# Substitutions in a minibinder against bacteriohemerythrin

A lone tryptophan sits among the phenylalanines of a largely helical site on bacteriohemerythrin from a Gammaproteobacteria bacterium. A 92-residue minibinder meets this site with its first two helices. The structures, like every change in binding described here, come from computation and not from measurement.

Target sequence: MTYIEWTDDFSTGITVIDAQHKRIIHYINQLTDAQKLNEPELTGEVLLNLIDYTLSHFAFEESLMEDAQYDAMSIHKKTHDSFRNKINSYQTRYSEGENISDELFQVLNVWLVSHIADDDNSYVPVVKKNIPNINTTDKDDWLKKKIQHFFSGGSK

Starting binder, the initial running best: SFSEKELEEMEEILLDIVDELDDSEDSYLIRFETFNFLNKAKKLKENKEDPEKEILKIFKKFLNFALKYGNFSKKLRKRIKKQIKKIEKKLQ

Computed backbone of the complex, before any changes:
Amino acid sequence: MTYIEWTDDFSTGITVIDAQHKRIIHYINQLTDAQKLNEPELTGEVLLNLIDYTLSHFAFEESLMEDAQYDAMSIHKKTHDSFRNKINSYQTRYSEGENISDELFQVLNVWLVSHIADDDNSYVPVVKKNIPNINTTDKDDWLKKKIQHFFSGGSK
Amino acid sequence: SFSEKELEEMEEILLDIVDELDDSEDSYLIRFETFNFLNKAKKLKENKEDPEKEILKIFKKFLNFALKYGNFSKKLRKRIKKQIKKIEKKLQ
């Protein structure tokens, strides 16, 4: 098991996405440390944090792709859905007493790192074009619109 | 369900938090956690008949995160603390 070092090859140039990707890599490296220590409780805790963060990150990307009108969004979302289905399967197996941590670690260390490096760049040029203030002092306009939309809503 | 005034107060404090965020990594984490709150609250509204208490619990969690990591003015920090206390009273 080796640590993953952040390099410029990971950078999308969308600062909020790069911050999220750096955090995911940090969690993967923490998981490597927990496995080296052979501490199952710590490994499980880090794994749950990484899973929660990754699922939230995918939701963020999907919202961004939708707002940018990324035409291949459905293809990209299918890869996220495949991961969501895997996580659901692992959660069920874990609740039934199975030790899934080594298997899930391999998925996260191999597939997730490759996904961040390659597939996330597919939407990046479209987002930069269609949400041009994503990296400027007006970058929070997108987030403010999300806030305003949530609270403008009609039901209950 | 939330009153119109309650929704306005929640919206205003979120907008004020976003207005004071800088370009630090902690502030980018707070931006992400703002989105997380909205997304989780939206799912609670879609999936539960009475999501109000659960939304308040995750809102309180977000406000505490923002207090811990945000570099906010004294005025905003006091407003966040006051909002947390309001939530705690309502959850009792």

## F35Y

What does a hydroxyl do to binder F35, in helix 2?

F35Y is predicted to destabilize the complex. Phenylalanine rests against target A59, F60, S63 and W142. Tyrosine leaves A59, reaches target L64, L143 and K146, and hydrogen-bonds to D67. These gains may not repay the cost of burying a polar group.

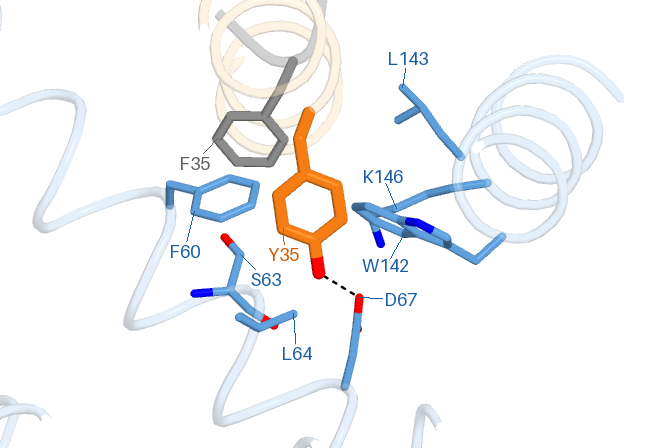
F35Y, with the old side chain gray, the new one orange, and target residues including F60, D67 and W142 blue. Each close-up shows one of several predicted models, with close polar atoms joined by dashes; the text goes by what most predictions agree on, which may be fewer bonds.

## A41I

How does a larger side chain fare at binder position 41, in helix 2?

A41I is predicted to diminish binding. Both residues touch target F150, but binder K45 shifts from that ring to target K156, so isoleucine may crowd its neighbors.

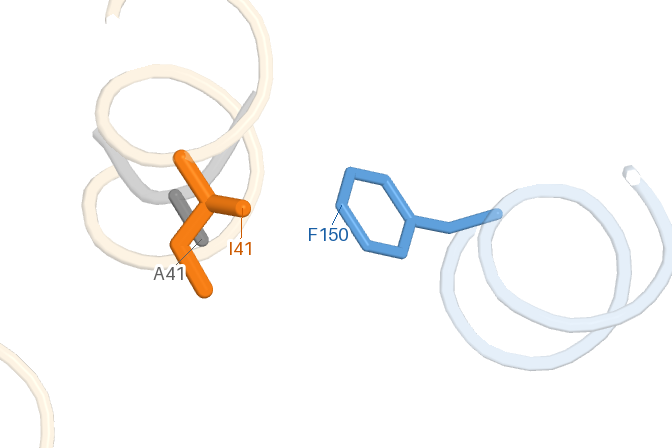
A41I beside target F150.

## L7W+Y28L+F32W

What follows from rearranging aromatic residues across both helices?

With L7W+Y28L+F32W, the modelled interaction gets weaker. Binder W7 keeps leucine's contact with target F151, while L28 only grazes the surface where tyrosine met target T15, V16 and K139. Binder W32 gains target V16 but loses S56 and H57. No single substitution can take the blame.

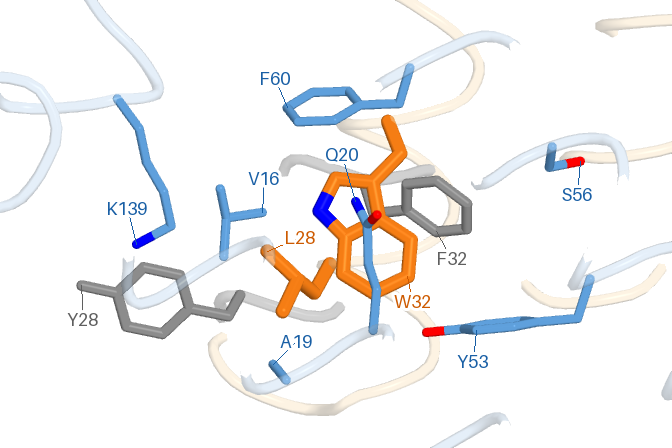
F32W and Y28L near target V16, Q20, Y53, F60 and K139.

## F35Q

What happens when an amide replaces the ring of binder F35?

F35Q is predicted to be harmful. Glutamine retains target W142 but gives up A59, F60 and S63, suggesting that a flexible polar chain covers this mostly nonpolar patch poorly.

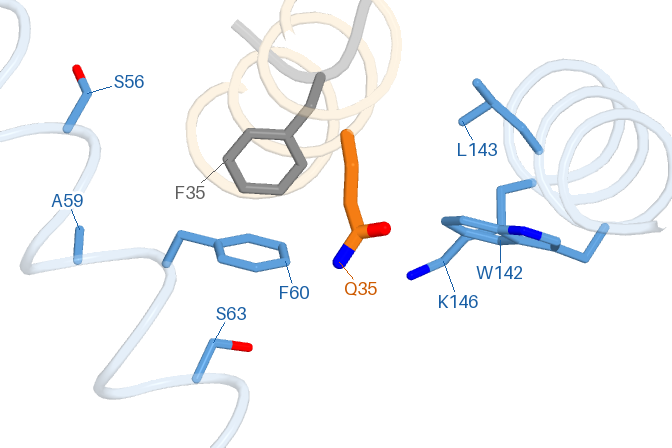
F35Q among target A59, F60, S63 and W142.

## N36D

What does a negative charge do at binder position 36, in helix 2?

N36D is predicted to stabilize the complex, and this candidate becomes the running best. Asparagine and aspartate both hydrogen-bond to target S56. A carboxylate may accept that bond more strongly, though the unchanged contacts leave the reason open.

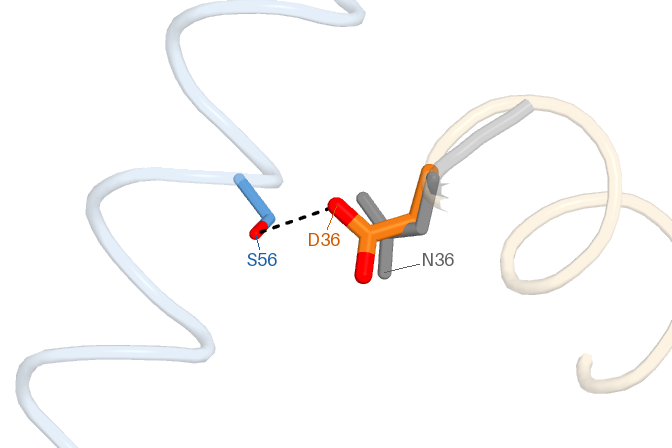
N36D beside target S56.

## M10V+D22S+D36Y

How does the running best respond to shortening a methionine and replacing two aspartates?

M10V+D22S+D36Y is much less likely to bind, by the model. Binder V10 still meets target F151, and loop residue 22 loses a faint contact with target T137. Binder Y36 hydrogen-bonds to target D52 in place of S56, while binder F35 loses target A59. Tyrosine's bulk may disturb helix 2, but its effect is not isolated.

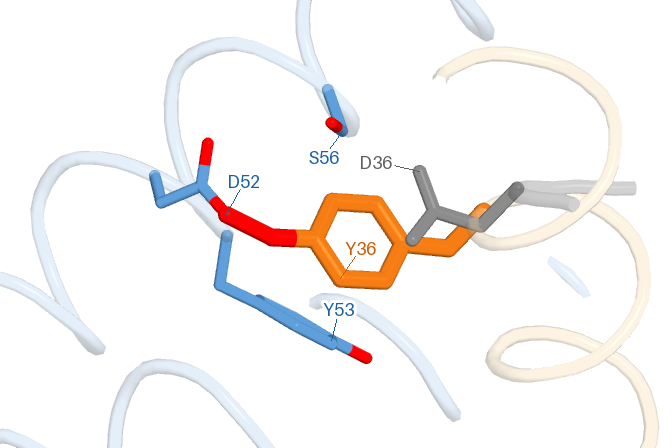
D36Y with target D52, Y53 and S56.

## T34M+F35V+K42F

What comes of redistributing nonpolar bulk along helix 2?

T34M+F35V+K42F is predicted to diminish binding sharply. Binder positions 34 and 42 keep their target partners, L143 and I147 for the former and F150 for the latter. Binder V35 loses target A59 and S63, and the salt bridge from binder K40 to target D52 disappears. Removing the F35 ring is a plausible contributor, given F35Q.

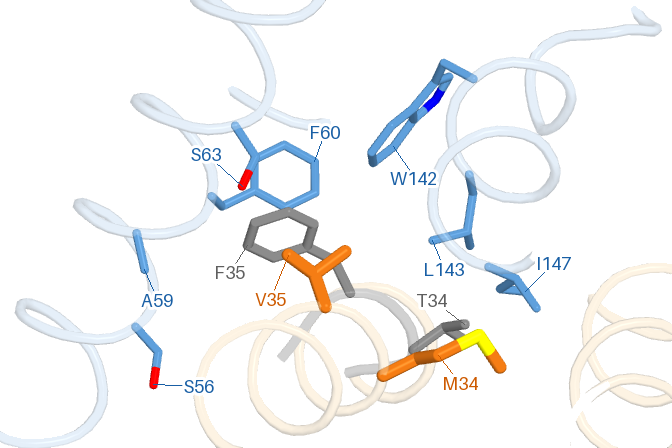
F35V and T34M near target F60, W142, L143 and I147.

## E11M

Does the charge of binder E11, in helix 1, matter?

E11M is predicted to be harmless, with no clear gain, so the running best stands. Methionine keeps target F151 and adds Q148, while binder F32 loses target F60. These changes may offset each other.

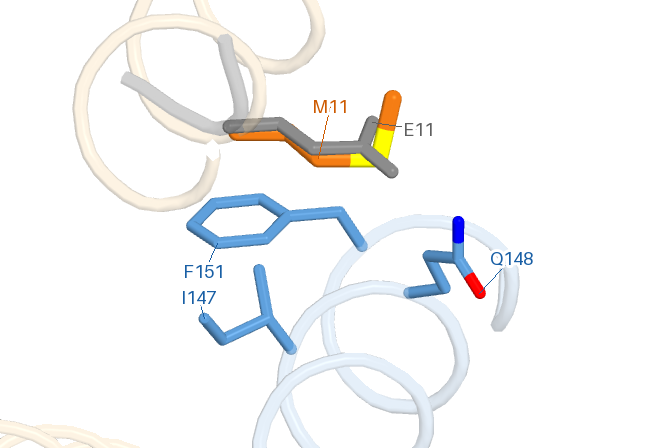
E11M with target I147, Q148 and F151.

## K45F

How does an aromatic ring fare at binder position 45, in helix 2?

K45F leaves the modelled interaction about the same and is not kept. Both side chains lie against target F150, where lysine's hydrocarbon stem may already do what a ring can.

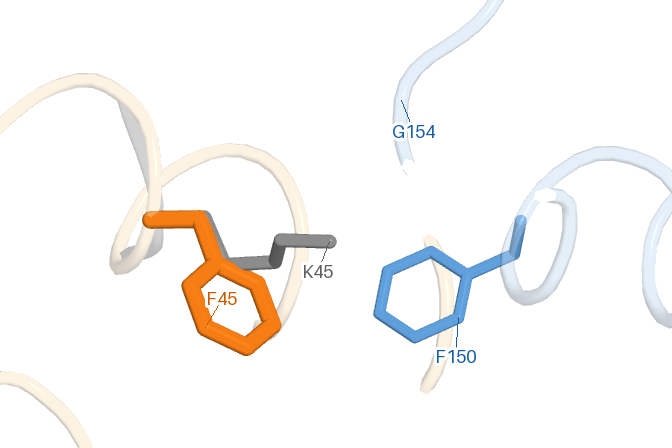
K45F beside target F150 and G154.

## F32V

What if binder F32, in helix 2, shrinks but stays nonpolar?

F32V is predicted to destabilize the complex greatly. Phenylalanine spans target Q20, Y53, S56, H57 and F60, whereas valine reaches only Q20. Hydrophobicity without the ring's reach appears insufficient.

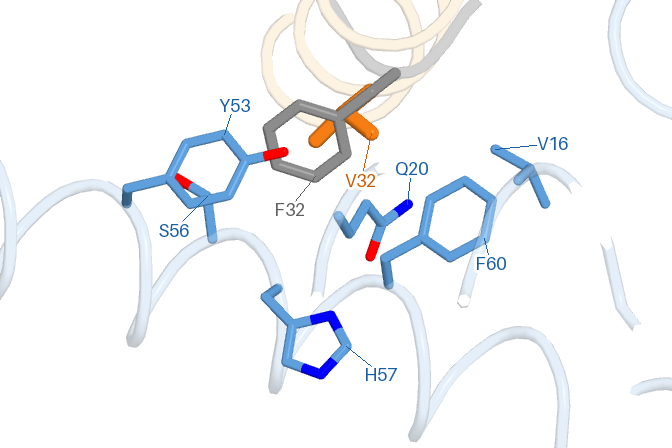
F32V among target Q20, Y53, S56, H57 and F60.

## D19S+F32Y+D36S

What do three hydroxyl-bearing substitutions do together?

The modelled interaction gets far weaker with D19S+F32Y+D36S. Binder position 19 trades its salt bridge with target K144 for a hydrogen bond, and binder S36 still bonds to target S56. Binder Y32 hydrogen-bonds to target S56 and the Y53 backbone but loses H57 and F60. Lost charge and lost packing could both contribute.

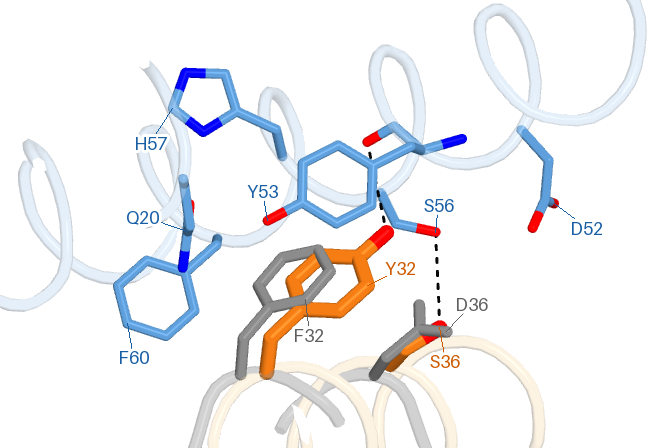
F32Y and D36S near target Y53, S56, H57 and F60.

## F32S

How does a small polar residue fare at binder position 32?

F32S is predicted to be very harmful. Serine hydrogen-bonds to target Q20 but reaches none of the ring's other partners, probably leaving an unfilled hollow.

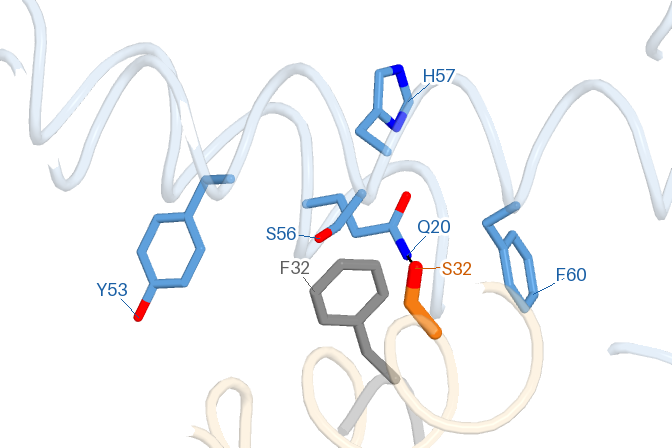
F32S with target Q20, Y53, S56, H57 and F60.

## F32D

What does a carboxylate do in the same place?

F32D makes the candidate far less likely to bind, by the model. Aspartate touches only target Y53, and binder Y28 and K42 lose target V16 and F150, respectively. As with valine and serine, the missing ring is the likely cause, perhaps compounded by shielding a charge from water.

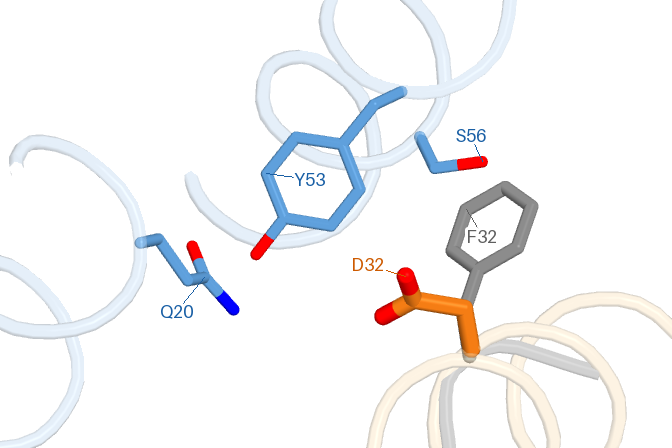
F32D near target Q20, Y53 and S56, with the old binder laid onto the new pose.

## K5E+E11M+L29N

What happens when E11M comes with two peripheral substitutions?

K5E+E11M+L29N is predicted to boost binding, and all three join N36D in the running best. Binder M11 again adds target Q148 to F151. Binder position 5 has no stable target contact before or after, while position 29 goes from brushing target R23 and Y53 to brushing only R23. E11M alone is neutral, which points to the other substitutions or the combination, but the contacts do not explain the gain.

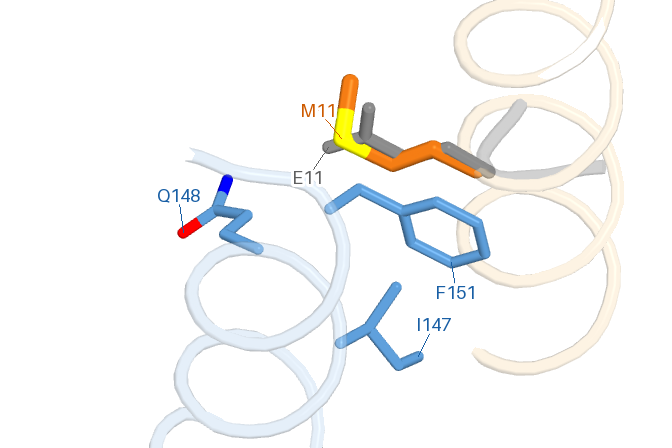
E11M beside target I147, Q148 and F151.

## Y28L+F35L+K42W

What if helix 2 exchanges two rings for leucines and gains a tryptophan farther along?

Y28L+F35L+K42W is predicted to destabilize the complex severely. Binder L28 lets go of target T15, V16 and A19. Binder L35 keeps target F60 and adds K146 but loses A59, S63 and W142. Binder W42 spreads from target F150 to H149 and the G154–K156 tail, a possibly mobile surface that seems not to compensate.

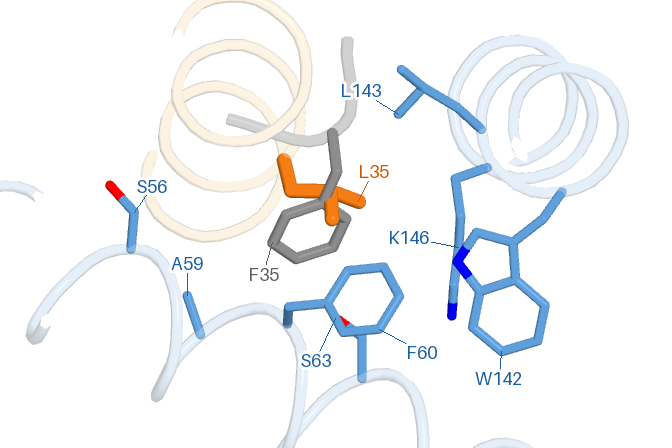
F35L among target A59, F60, S63, W142 and K146.

## R31Y

How does tyrosine compare with arginine at binder position 31, in helix 2?

R31Y is predicted to be helpful and enters the running best. Arginine touches target L143 and forms a salt bridge with D140. Tyrosine gives up that bridge and nestles among target V16, F60, I134, N135, D141, W142 and L143, hydrogen-bonding to D141 and the backbones of N135 and L143. The pocket seems to offer both nonpolar walls for a ring and partners for a hydroxyl. Elsewhere, binder E25 gains a salt bridge with target K22, while binder M11, V18 and K42 lose some contact.

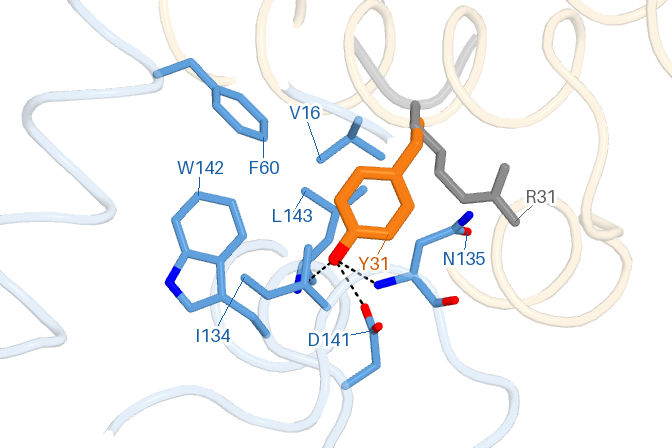
R31Y with target V16, F60, I134, N135, D141, W142 and L143.

## K5E+E11M+L29N+R31Y+N36D

The best design overall carries these five substitutions. It is predicted to bind far better than the start, and its interface is modelled with confidence.

Final sequence: SFSEEELEEMMEILLDIVDELDDSEDSYNIYFETFDFLNKAKKLKENKEDPEKEILKIFKKFLNFALKYGNFSKKLRKRIKKQIKKIEKKLQ

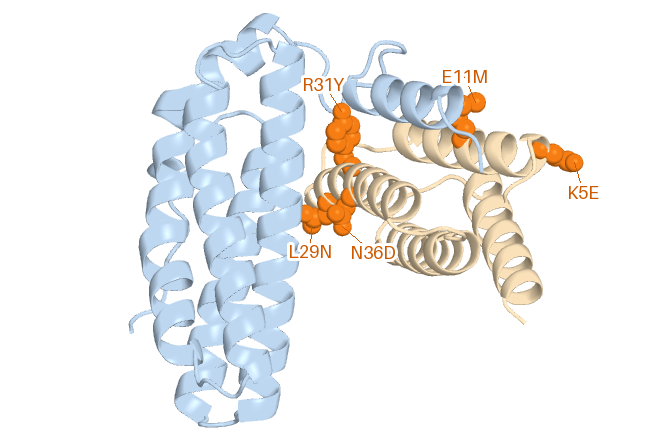
The final complex, with the target pale blue, the binder pale orange, and side chains that differ from the start as orange spheres.

The predictions favor an aromatic core on binder helix 2: tyrosine at 31 for the pocket beside target W142, and phenylalanines at 32 and 35 around target F60. Binder Y28 covers target T15, V16 and A19, though its contribution is never isolated. Nonpolar binder residues, including L7, M10, L14, L15, V18 and L38, cover the target helix from L143 to F151. Around this core, the favored design places aspartate at 36 against target S56 and keeps salt bridges from binder D19, E25 and K40 to target K144, K22 and D52, respectively.

The predictions argue against shrinking binder F32, making F35 polar, or enlarging A41 to isoleucine. They show no benefit from a ring at 45, and added contacts at the rim do not appear to make up for lost packing in the core.